# Mutating a nanobody against a *Paramagnetospirillum* peptidase-domain protein

The target is a peptidase S24/S26A/S26B/S26C domain-containing protein from *Paramagnetospirillum marisnigri*, and the sequence used here may represent a single domain of it. The site is a surface of loops and strands on which aromatic rings and prolines lie among charged side chains. The binder is a nanobody (VHH) of 118 residues.

Target sequence: MRGSLPVYGVAACHNGHSGFEMNTGEVVDRVTCPPALAAVKGAYGLYAVDDSMEPRYFHGELLYVNPAKPAQAGSFVVIQFRPEHEGGAIRAIVKRLVKRTPTKLTVEQYNPPGTFDVDADEVMSVHRIMNGDELF

Starting nanobody: QVKLEESGGGLVQAGGSLRLSCAASGRTFSIDFMGWFRQTPGKERELVAAIKFSDGRTHYADSVKGRFTISRDNAKSTVYLQMNSLKPEDTAVYYCAADVPGSTGMYWGPGTQVTVSS

Backbone model:
């Protein structure tokens, strides 16, 4: 594959938590890198693994992720959580970022609709998901 | 900003049909999807049906599949929900909603009551 954008492996969480586990050591696909991501170090893809963001993102839809672009209120994001122990799986969720304070991220989903808070001290990273009009 | 206005709600007998309409106005060119949510007393709001503007792909709640159909009229920025074979459990306030990427939340209509009598 000469597309240059890696798509990382994902799996359902083991312990019934919402979201998914990411494995950045496993490239399950490679796709054509959109122009907007061509110079972005660390850009990657994920296939959406649940329906909580439908109809914004359907299960199995390819998400294009820019880890270098700041997330703002209104952005769609991949939030990675700190592992429970060293070498543990990285749990992640896909949500809309509503607001961010030093102690909390408030996020939104559509199915079922709702908002909830995430403790900032549990968050390892927040990566921006790119919109289609930003990519091509 | 986007404004949404629903119409078409009302009282109907079980087995009957209703058609809801939602007209969007304002800065509608940025809408990613529009859809219908409903809320019954004592329950949280649920997604019923939605249509993605870029490609027309649809979502339906399992409880309404085969009975409800969402469609849109691109020229009018309007979506419709055709509700057939209505059941008493479909009784709810139905809210039209629109998603604009980059907004801090969804835009909501004021809601329209649908009551299905047995």
């Amino acid at each position: 594959m000469r597309g240059s954008l890696p798509v990382y492996g994902v799996a359902a969480c083991h312990n019934g938590h919402s979201g998914f586990e990411m494995n950045t050591g496993e490239v399950v696909d490679r796709v054509t890198c959109p122009p907007a991501l061509a110079a972005v170090k660390g850009a990657y893809g994920l296939y959406a693994v649940d329906d909580s963001m439908e109809p914004r993102y359907f299960h199995g839809e390819l998400l294009y992720v820019n880890p270098a672009k700041p997330a703002q209120a209104g952005s769609f994001v991949v939030i990675q959580f700190r592992p429970e122990h060293e070498g543990g799986a990285i749990r992640a969720i896909v949500k809309r970022l509503v607001k961010r304070t030093p102690t909390k991220l408030t996020v939104e989903q559509y199915n079922p609709p709702g908002t909830f808070d995430v403790d900032a001290d549990e968050v390892m990273s927040v990566h921006r998901i790119m919109n289609g009009d930003e990519l091509f | 900003q986007v404004k949404l206005e629903e119409s078409g709600g009302g009282l109907v007998q079980a087995g009957g049909s209703l058609r809801l309409s939602c007209a969007a106005s304002g800065r509608t060119f940025s809408i990613d999807f529009m859809g219908w949510f409903r809320q019954t007393p004592g329950k949280e709001r649920e997604l019923v049906a939605a249509i993605k503007f870029s490609d027309g792909r649809t979502h339906y709640a399992d409880s309404v599949k085969g009975r409800f159909t969402i469609s849109r009229d691109n020229a009018k920025s309007t979506v419709y929900l055709q509700m057939n074979s209505l059941k008493p459990e479909d009784t709810a306030v139905y809210y039209c909603a629109a998603d604009v990427p980059g907004s801090t939340g969804m835009y909501w209509g004021p809601g329209t009551q649908v009551t299905v009598s047995s």

Residues are numbered sequentially along each chain, without an antibody numbering scheme. Every structure and binding outcome below comes from computation rather than experiment.

In the starting model, the nanobody's CDR1 and CDR2 meet the target loop running from Glu54 to Phe58. CDR3 lies by the target's Ala73, Arg96 and Tyr110, while the framework residues Phe37 and Leu47 touch the target's Pro113 and Asn111, respectively. Each trial mutates the best nanobody so far, called the parent sequence, and is compared with it.

## Trial 1: F33I, R57I, T104I and G105S

Benchmarked against the parent sequence, the variant carrying F33I, R57I, T104I and G105S ranks far lower for predicted binding and is discarded. In the parent, CDR1's Phe33 rests against target Pro55, Arg56 and Tyr110, and CDR2's Arg57 against target Phe58. In CDR3, Thr104 meets target Ala73, and Gly105 grazes target Arg96 and Glu108. The variant cannot be placed reliably on the target. Losing the well-surrounded ring at position 33 may matter, but no mutation can be singled out.

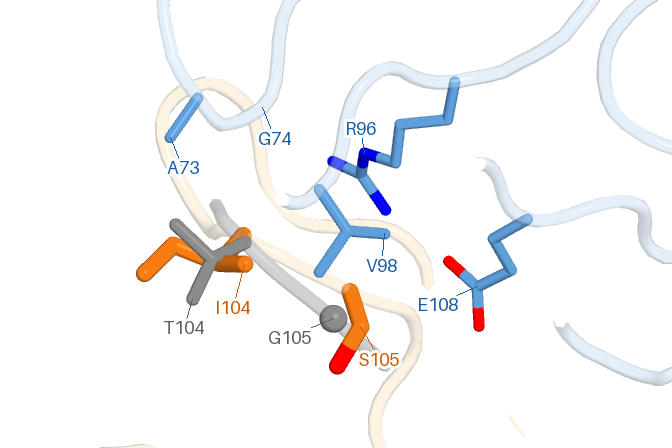
T104I and G105S near target Ala73, Arg96, Val98 and Glu108, with old side chains in gray, new ones in orange and target residues in blue. Throughout, dashed lines are the polar contacts of just the one model drawn; the description keeps to bonds found in a majority of the models.

## Trial 2: V100I

V100I is a probable wash for predicted binding, so the parent stands. This CDR3 position only brushes target Arg96, whether it holds valine or isoleucine. The extra carbon apparently finds no further surface to cover.

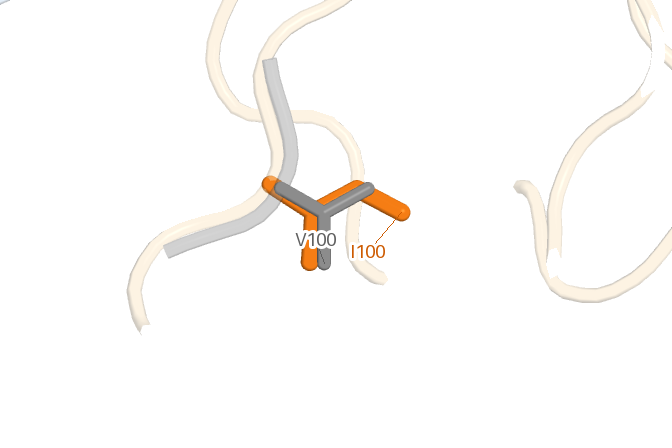
V100I, with no target residue near enough to be drawn.

## Trial 3: M106L

Of the parent and the M106L variant, the better predicted binder is the variant, by a wide margin, and it becomes the parent. Both side chains lie against target Tyr110, and the binder's Ser103 gains a hydrogen bond to target Arg96 alongside its existing backbone bond. Leucine is hydrophobic like methionine but branched and less flexible, so it may seat CDR3 more firmly against the ring.

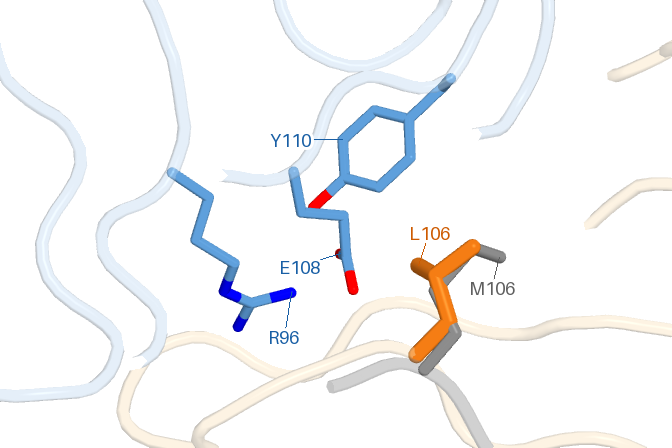
M106L beside target Arg96, Glu108 and Tyr110.

## Trial 4: F33T, K52F, S103E and L106M

Set against the parent, the combination of F33T, K52F, S103E and L106M ranks much lower for predicted binding and is dropped. No dependable binding geometry emerges. In the parent, CDR2's Lys52 lies along target Phe58 and donates a hydrogen bond to the backbone of target Arg56, which a phenylalanine side chain cannot do. The variant also removes the Phe33 ring, replaces the hydrogen-bonding Ser103 and reverses the favorable M106L, so several causes are plausible.

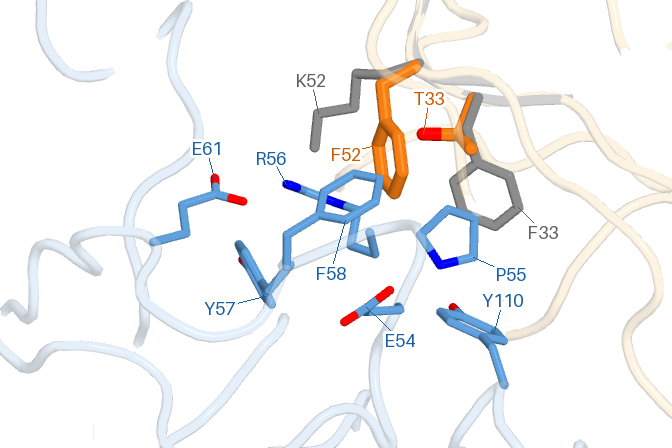
K52F and F33T, overlaid on the parent's pose, near target Pro55, Arg56, Phe58, Glu61 and Tyr110.

## Trial 5: T104V

T104V probably makes no difference to modelled binding and is not adopted. Replacing threonine's hydroxyl with a methyl group shifts this CDR3 residue's contact from target Ala73 to target Val98. One small nonpolar contact seems to substitute for another.

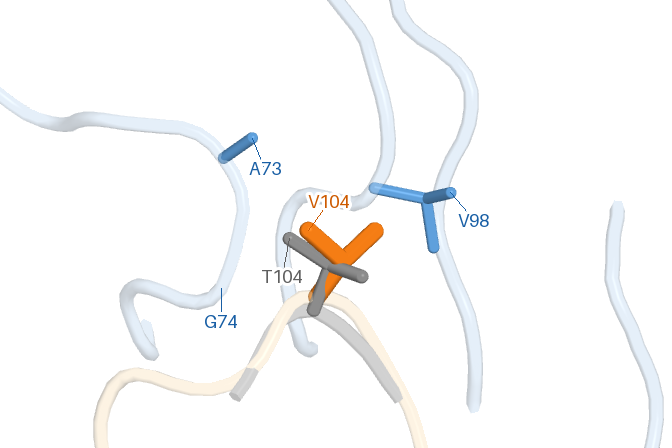
T104V near target Ala73, Gly74 and Val98.

## Trial 6: D99F

Between the parent and the D99F variant, neither is the better predicted binder, and the parent is retained. CDR3's Asp99 forms salt bridges with target Arg56 and Arg96, whereas phenylalanine leans on target Arg56 and Phe76. The binder's Thr104 gains a backbone hydrogen bond to target Arg96 but leaves target Ala73. Its Asp32 loses close packing with target Arg56, and its Ser103 loses the recently gained hydrogen bond. The new interactions appear to offset these losses.

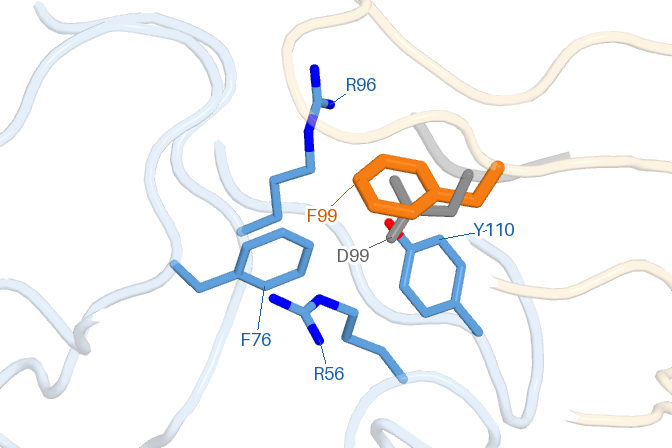
D99F among target Arg56, Phe76, Arg96 and Tyr110.

## Trial 7: L106D

Compared with the parent, the L106D variant ranks far lower for predicted binding and is set aside. Leucine's contact with target Tyr110 gives way to a complex that cannot be modelled with confidence. A carboxylate is costly to strip of water and a poor partner for an aromatic face, and nearby target Glu108 may also repel it.

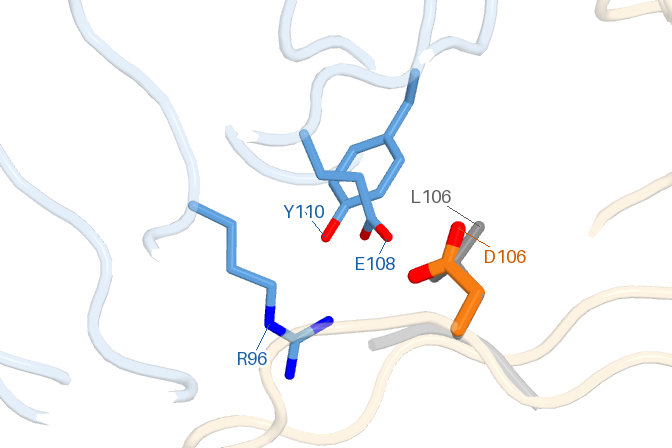
L106D, overlaid on the parent's pose, beside target Arg96, Glu108 and Tyr110.

## Trial 8: F33D, K52Y, D99F and S103L

Together, F33D, K52Y, D99F and S103L are predicted to impair binding severely, leaving the parent in place. The variant has no well-defined position on the target. It puts a charge where Phe33 meets target Pro55 and Tyr110, and removes the polar side chains of the binder's Lys52, Asp99 and Ser103. D99F alone is neutral in this parent, which points to the other mutations or to their combination with it.

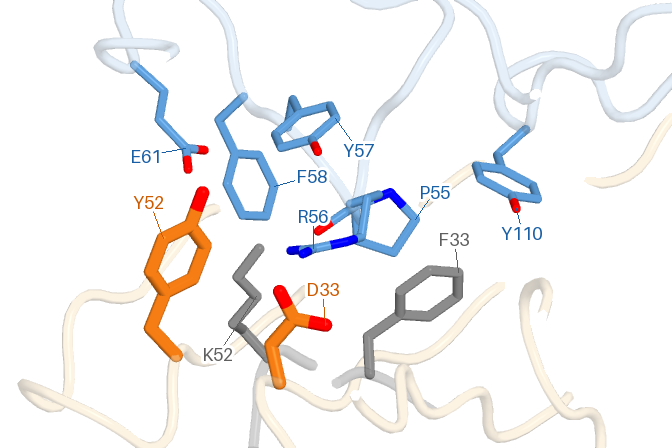
K52Y and F33D near target Pro55, Arg56, Phe58, Glu61 and Tyr110.

## Trial 9: R57L, H59R, S103D and G105Q

Of the parent and the variant with R57L, H59R, S103D and G105Q, the parent is much the better predicted binder and is kept. In CDR2, Leu57 preserves the contact with target Phe58, while Arg59 moves against that ring and loses histidine's hydrogen bond to target Glu54. In CDR3, Asp103 retains only the backbone bond to target Arg96, and Gln105 remains peripheral. Framework Leu47 shifts from target Asn111 to Pro55. The lost hydrogen bonds may contribute, though their effects cannot be separated.

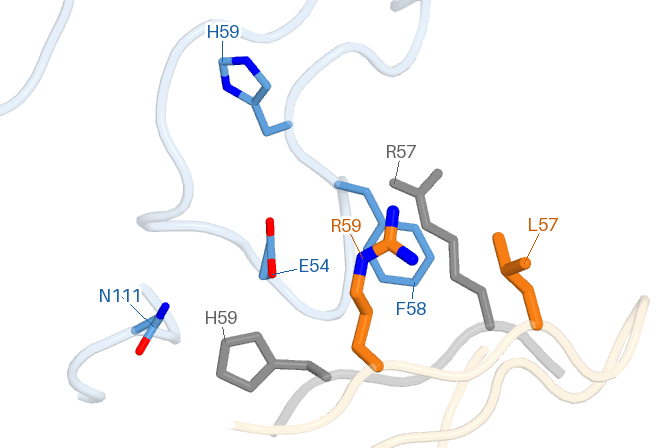
H59R and R57L near the target's Glu54, Phe58, His59 and Asn111.

## Trial 10: D32E, F33I, T58L and G105H

Benchmarked against the parent, the variant combining D32E, F33I, T58L and G105H falls far behind in predicted binding and is not carried forward. In CDR1, Glu32 keeps aspartate's charge but loses its salt bridge with target Arg56, while Ile33 meets target Pro55 and Arg56 without reaching Tyr110. The binder's Leu58 and His105 stay at the margins. Its Asp99 gains packing and a hydrogen bond with target Tyr110, but its Ser103 loses a bond to target Arg96. A loosened CDR1 is one possible explanation.

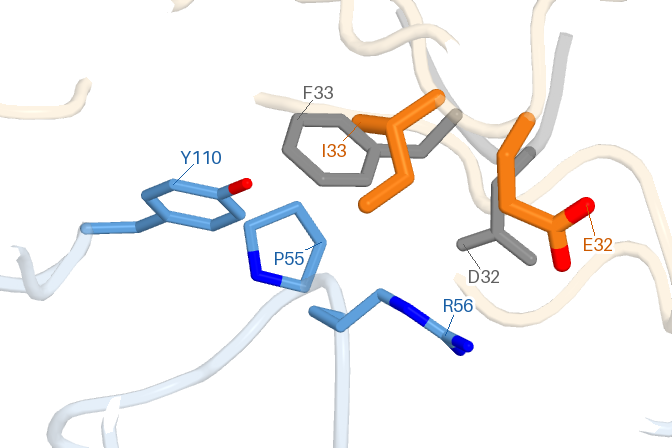
F33I and D32E beside target Pro55, Arg56 and Tyr110.

## Trial 11: D32F

D32F is a probable improvement in predicted binding, and the variant becomes the parent. Phenylalanine gives up the salt bridge to target Arg56 but stays against that residue and extends to target Phe76 and Asn131. In CDR2, Arg57 gains a salt bridge with target Glu61 and His59 meets target Phe58, while CDR3's Asp99 loses its bridge to target Arg56. Covering this arginine and its neighbors with nonpolar surface seems more useful here than pairing its charge.

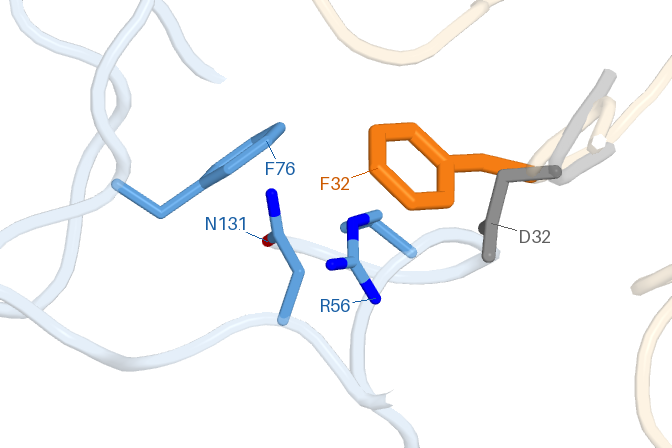
D32F against target Arg56, Phe76 and Asn131.

## Trial 12: D99W

Of the parent and the D99W variant, the stronger predicted binder is by far the parent, which is retained. Tryptophan keeps a hydrogen bond to target Tyr110 and contacts target Arg56, Phe76 and Tyr110, but forfeits the salt bridge to target Arg96. The binder's Thr104 gains a backbone bond to that arginine. However, its Lys52 loses the bond to the target Arg56 backbone, and its Phe32 leaves target Asn131. Since phenylalanine is tolerated at position 99 in an earlier parent, the likelier problem is bulk, perhaps aggravated by Phe32, rather than lost charge alone.

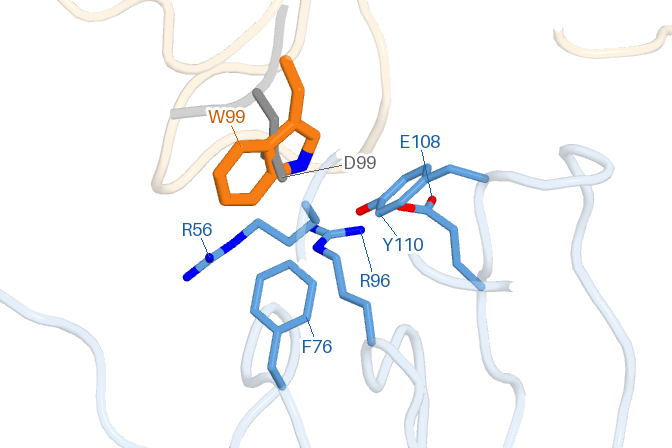
D99W among target Arg56, Phe76, Arg96, Glu108 and Tyr110.

## Trial 13: T104V

Benchmarked against the current parent, T104V ranks about equally for predicted binding and is not kept. Here valine maintains the contact with target Ala73, adds one with target Val98 and makes a backbone hydrogen bond to target Arg96. The contacts do not explain why these additions bring no gain.

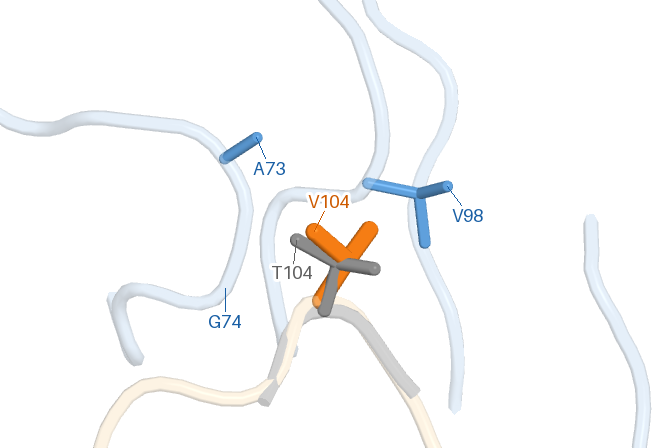
T104V beside target Ala73, Gly74 and Val98.

## Trial 14: F32I, K52R, T104V and G105R

F32I, K52R, T104V and G105R together are a probable improvement in modelled binding, and all pass into the parent sequence. The binder's Ile32 touches target Arg56 but no longer Phe76 or Asn131. Its Arg52 reproduces lysine's interactions with the target: the bond to the Arg56 backbone, contact with Phe58 and a salt bridge to Glu61, despite the like charge of Arg56 nearby.

The binder's Val104 behaves as in the preceding trial, and its Arg105 reaches target Val98, which glycine does not. Framework Arg45 gains contact with target Pro113, while CDR2's Arg57 loses its bridge to target Glu61 and its His59 leaves target Phe58. Broader CDR3 contact may help, but T104V alone is neutral and the credit belongs to the set.

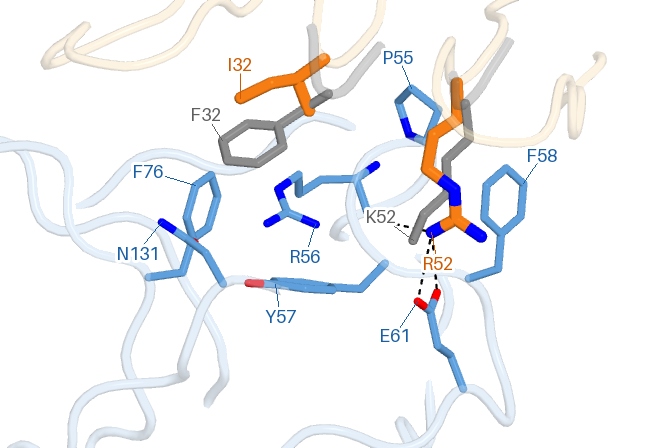
K52R and F32I near target Arg56, Phe58, Glu61, Phe76 and Asn131.

## Trial 15: L106N

Between the parent and the L106N variant, the parent is predicted to bind far better and stays. Asparagine still touches target Tyr110 and gains a hydrogen bond to target Arg96. Yet leucine's backbone bond to target Glu108 disappears, as does that from the binder's Val104 to target Arg96. Because asparagine is uncharged, this result and L106D together suggest that the position needs a hydrophobic side chain, and that avoiding negative charge is not enough.

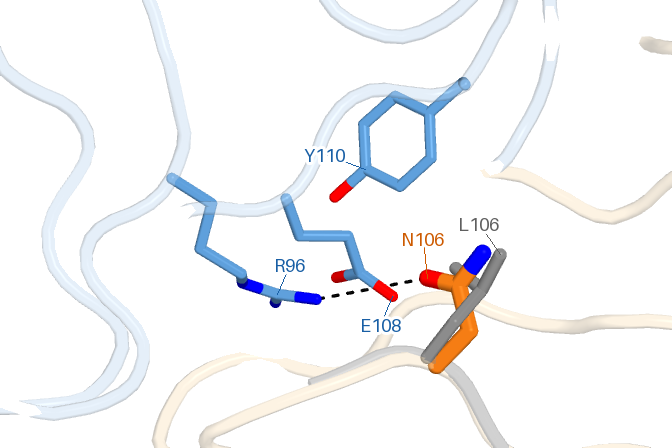
L106N beside target Arg96, Glu108 and Tyr110.

## Trial 16: R105V

Set against the parent, the R105V variant ranks level for predicted binding, so arginine remains. Valine keeps the contact with target Val98 and adds one with target Glu108. A positive charge therefore seems unnecessary at this CDR3 position.

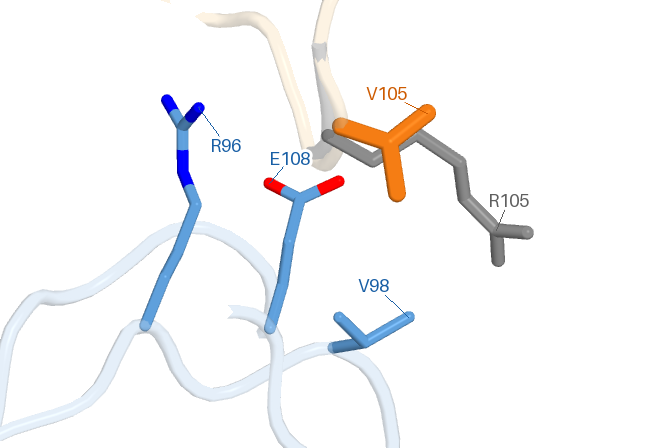
R105V near target Arg96, Val98 and Glu108.

## Trial 17: T58S

T58S is a probable wash in the predictions, and the parent is unchanged. Threonine and serine at this CDR2 position both only skim target Phe58, so the missing methyl group presumably matters little. The binder's His59 settles against target Glu54 without evident benefit.

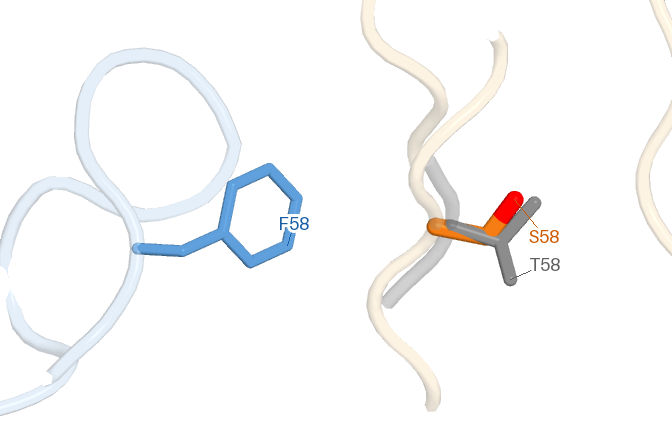
T58S near target Phe58.

## The final design

The best design overall comes from trial 14 and differs from the start by D32I, K52R, T104V, G105R and M106L. Its interface is modelled with confidence, and its predicted binding is far better than that of the starting nanobody.

Final nanobody: QVKLEESGGGLVQAGGSLRLSCAASGRTFSIIFMGWFRQTPGKERELVAAIRFSDGRTHYADSVKGRFTISRDNAKSTVYLQMNSLKPEDTAVYYCAADVPGSVRLYWGPGTQVTVSS

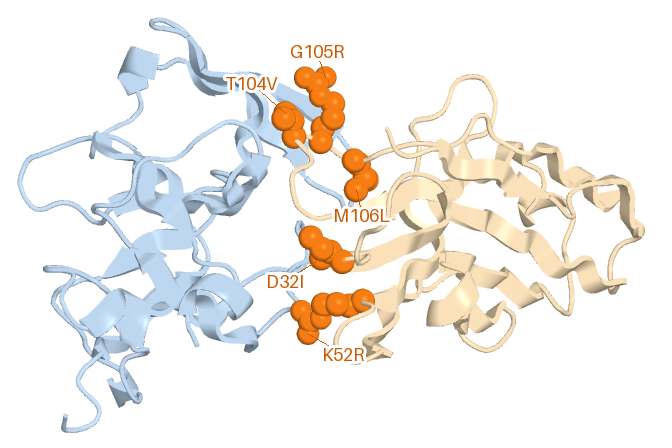
The final complex, with the target in pale blue, the binder in pale orange and side chains that differ from the start as orange spheres.

## What the target wants from a binder

The predictions most clearly favor a hydrophobic residue at binder position 106, against target Tyr110, with leucine well ahead of methionine, aspartate and asparagine. They also favor nonpolar cover for target Arg56 from position 32. Phenylalanine helps there on its own, and isoleucine serves in the final combination.

The modelled interface also rests on the binder's Phe33, against target Pro55, Arg56 and Tyr110, and on a long basic residue at position 52 that reaches the target's Arg56 backbone and Glu61. The binder's His59 hydrogen-bonds to target Glu54, and its Ser103 to target Arg96. Variants that give up these features all fare poorly, but each carries several mutations, so the case for keeping any one is indirect.

Binder position 99 accepts aspartate, which pairs with target Arg96, or, in an earlier parent, phenylalanine. Positions 104 and 105 cover target Ala73 and Val98 and allow some variety, while conservative changes at the peripheral positions 58 and 100 offer nothing. The predictions argue against polar or acidic residues at 106, tryptophan at 99, and replacing several of the central aromatic and hydrogen-bonding side chains at once.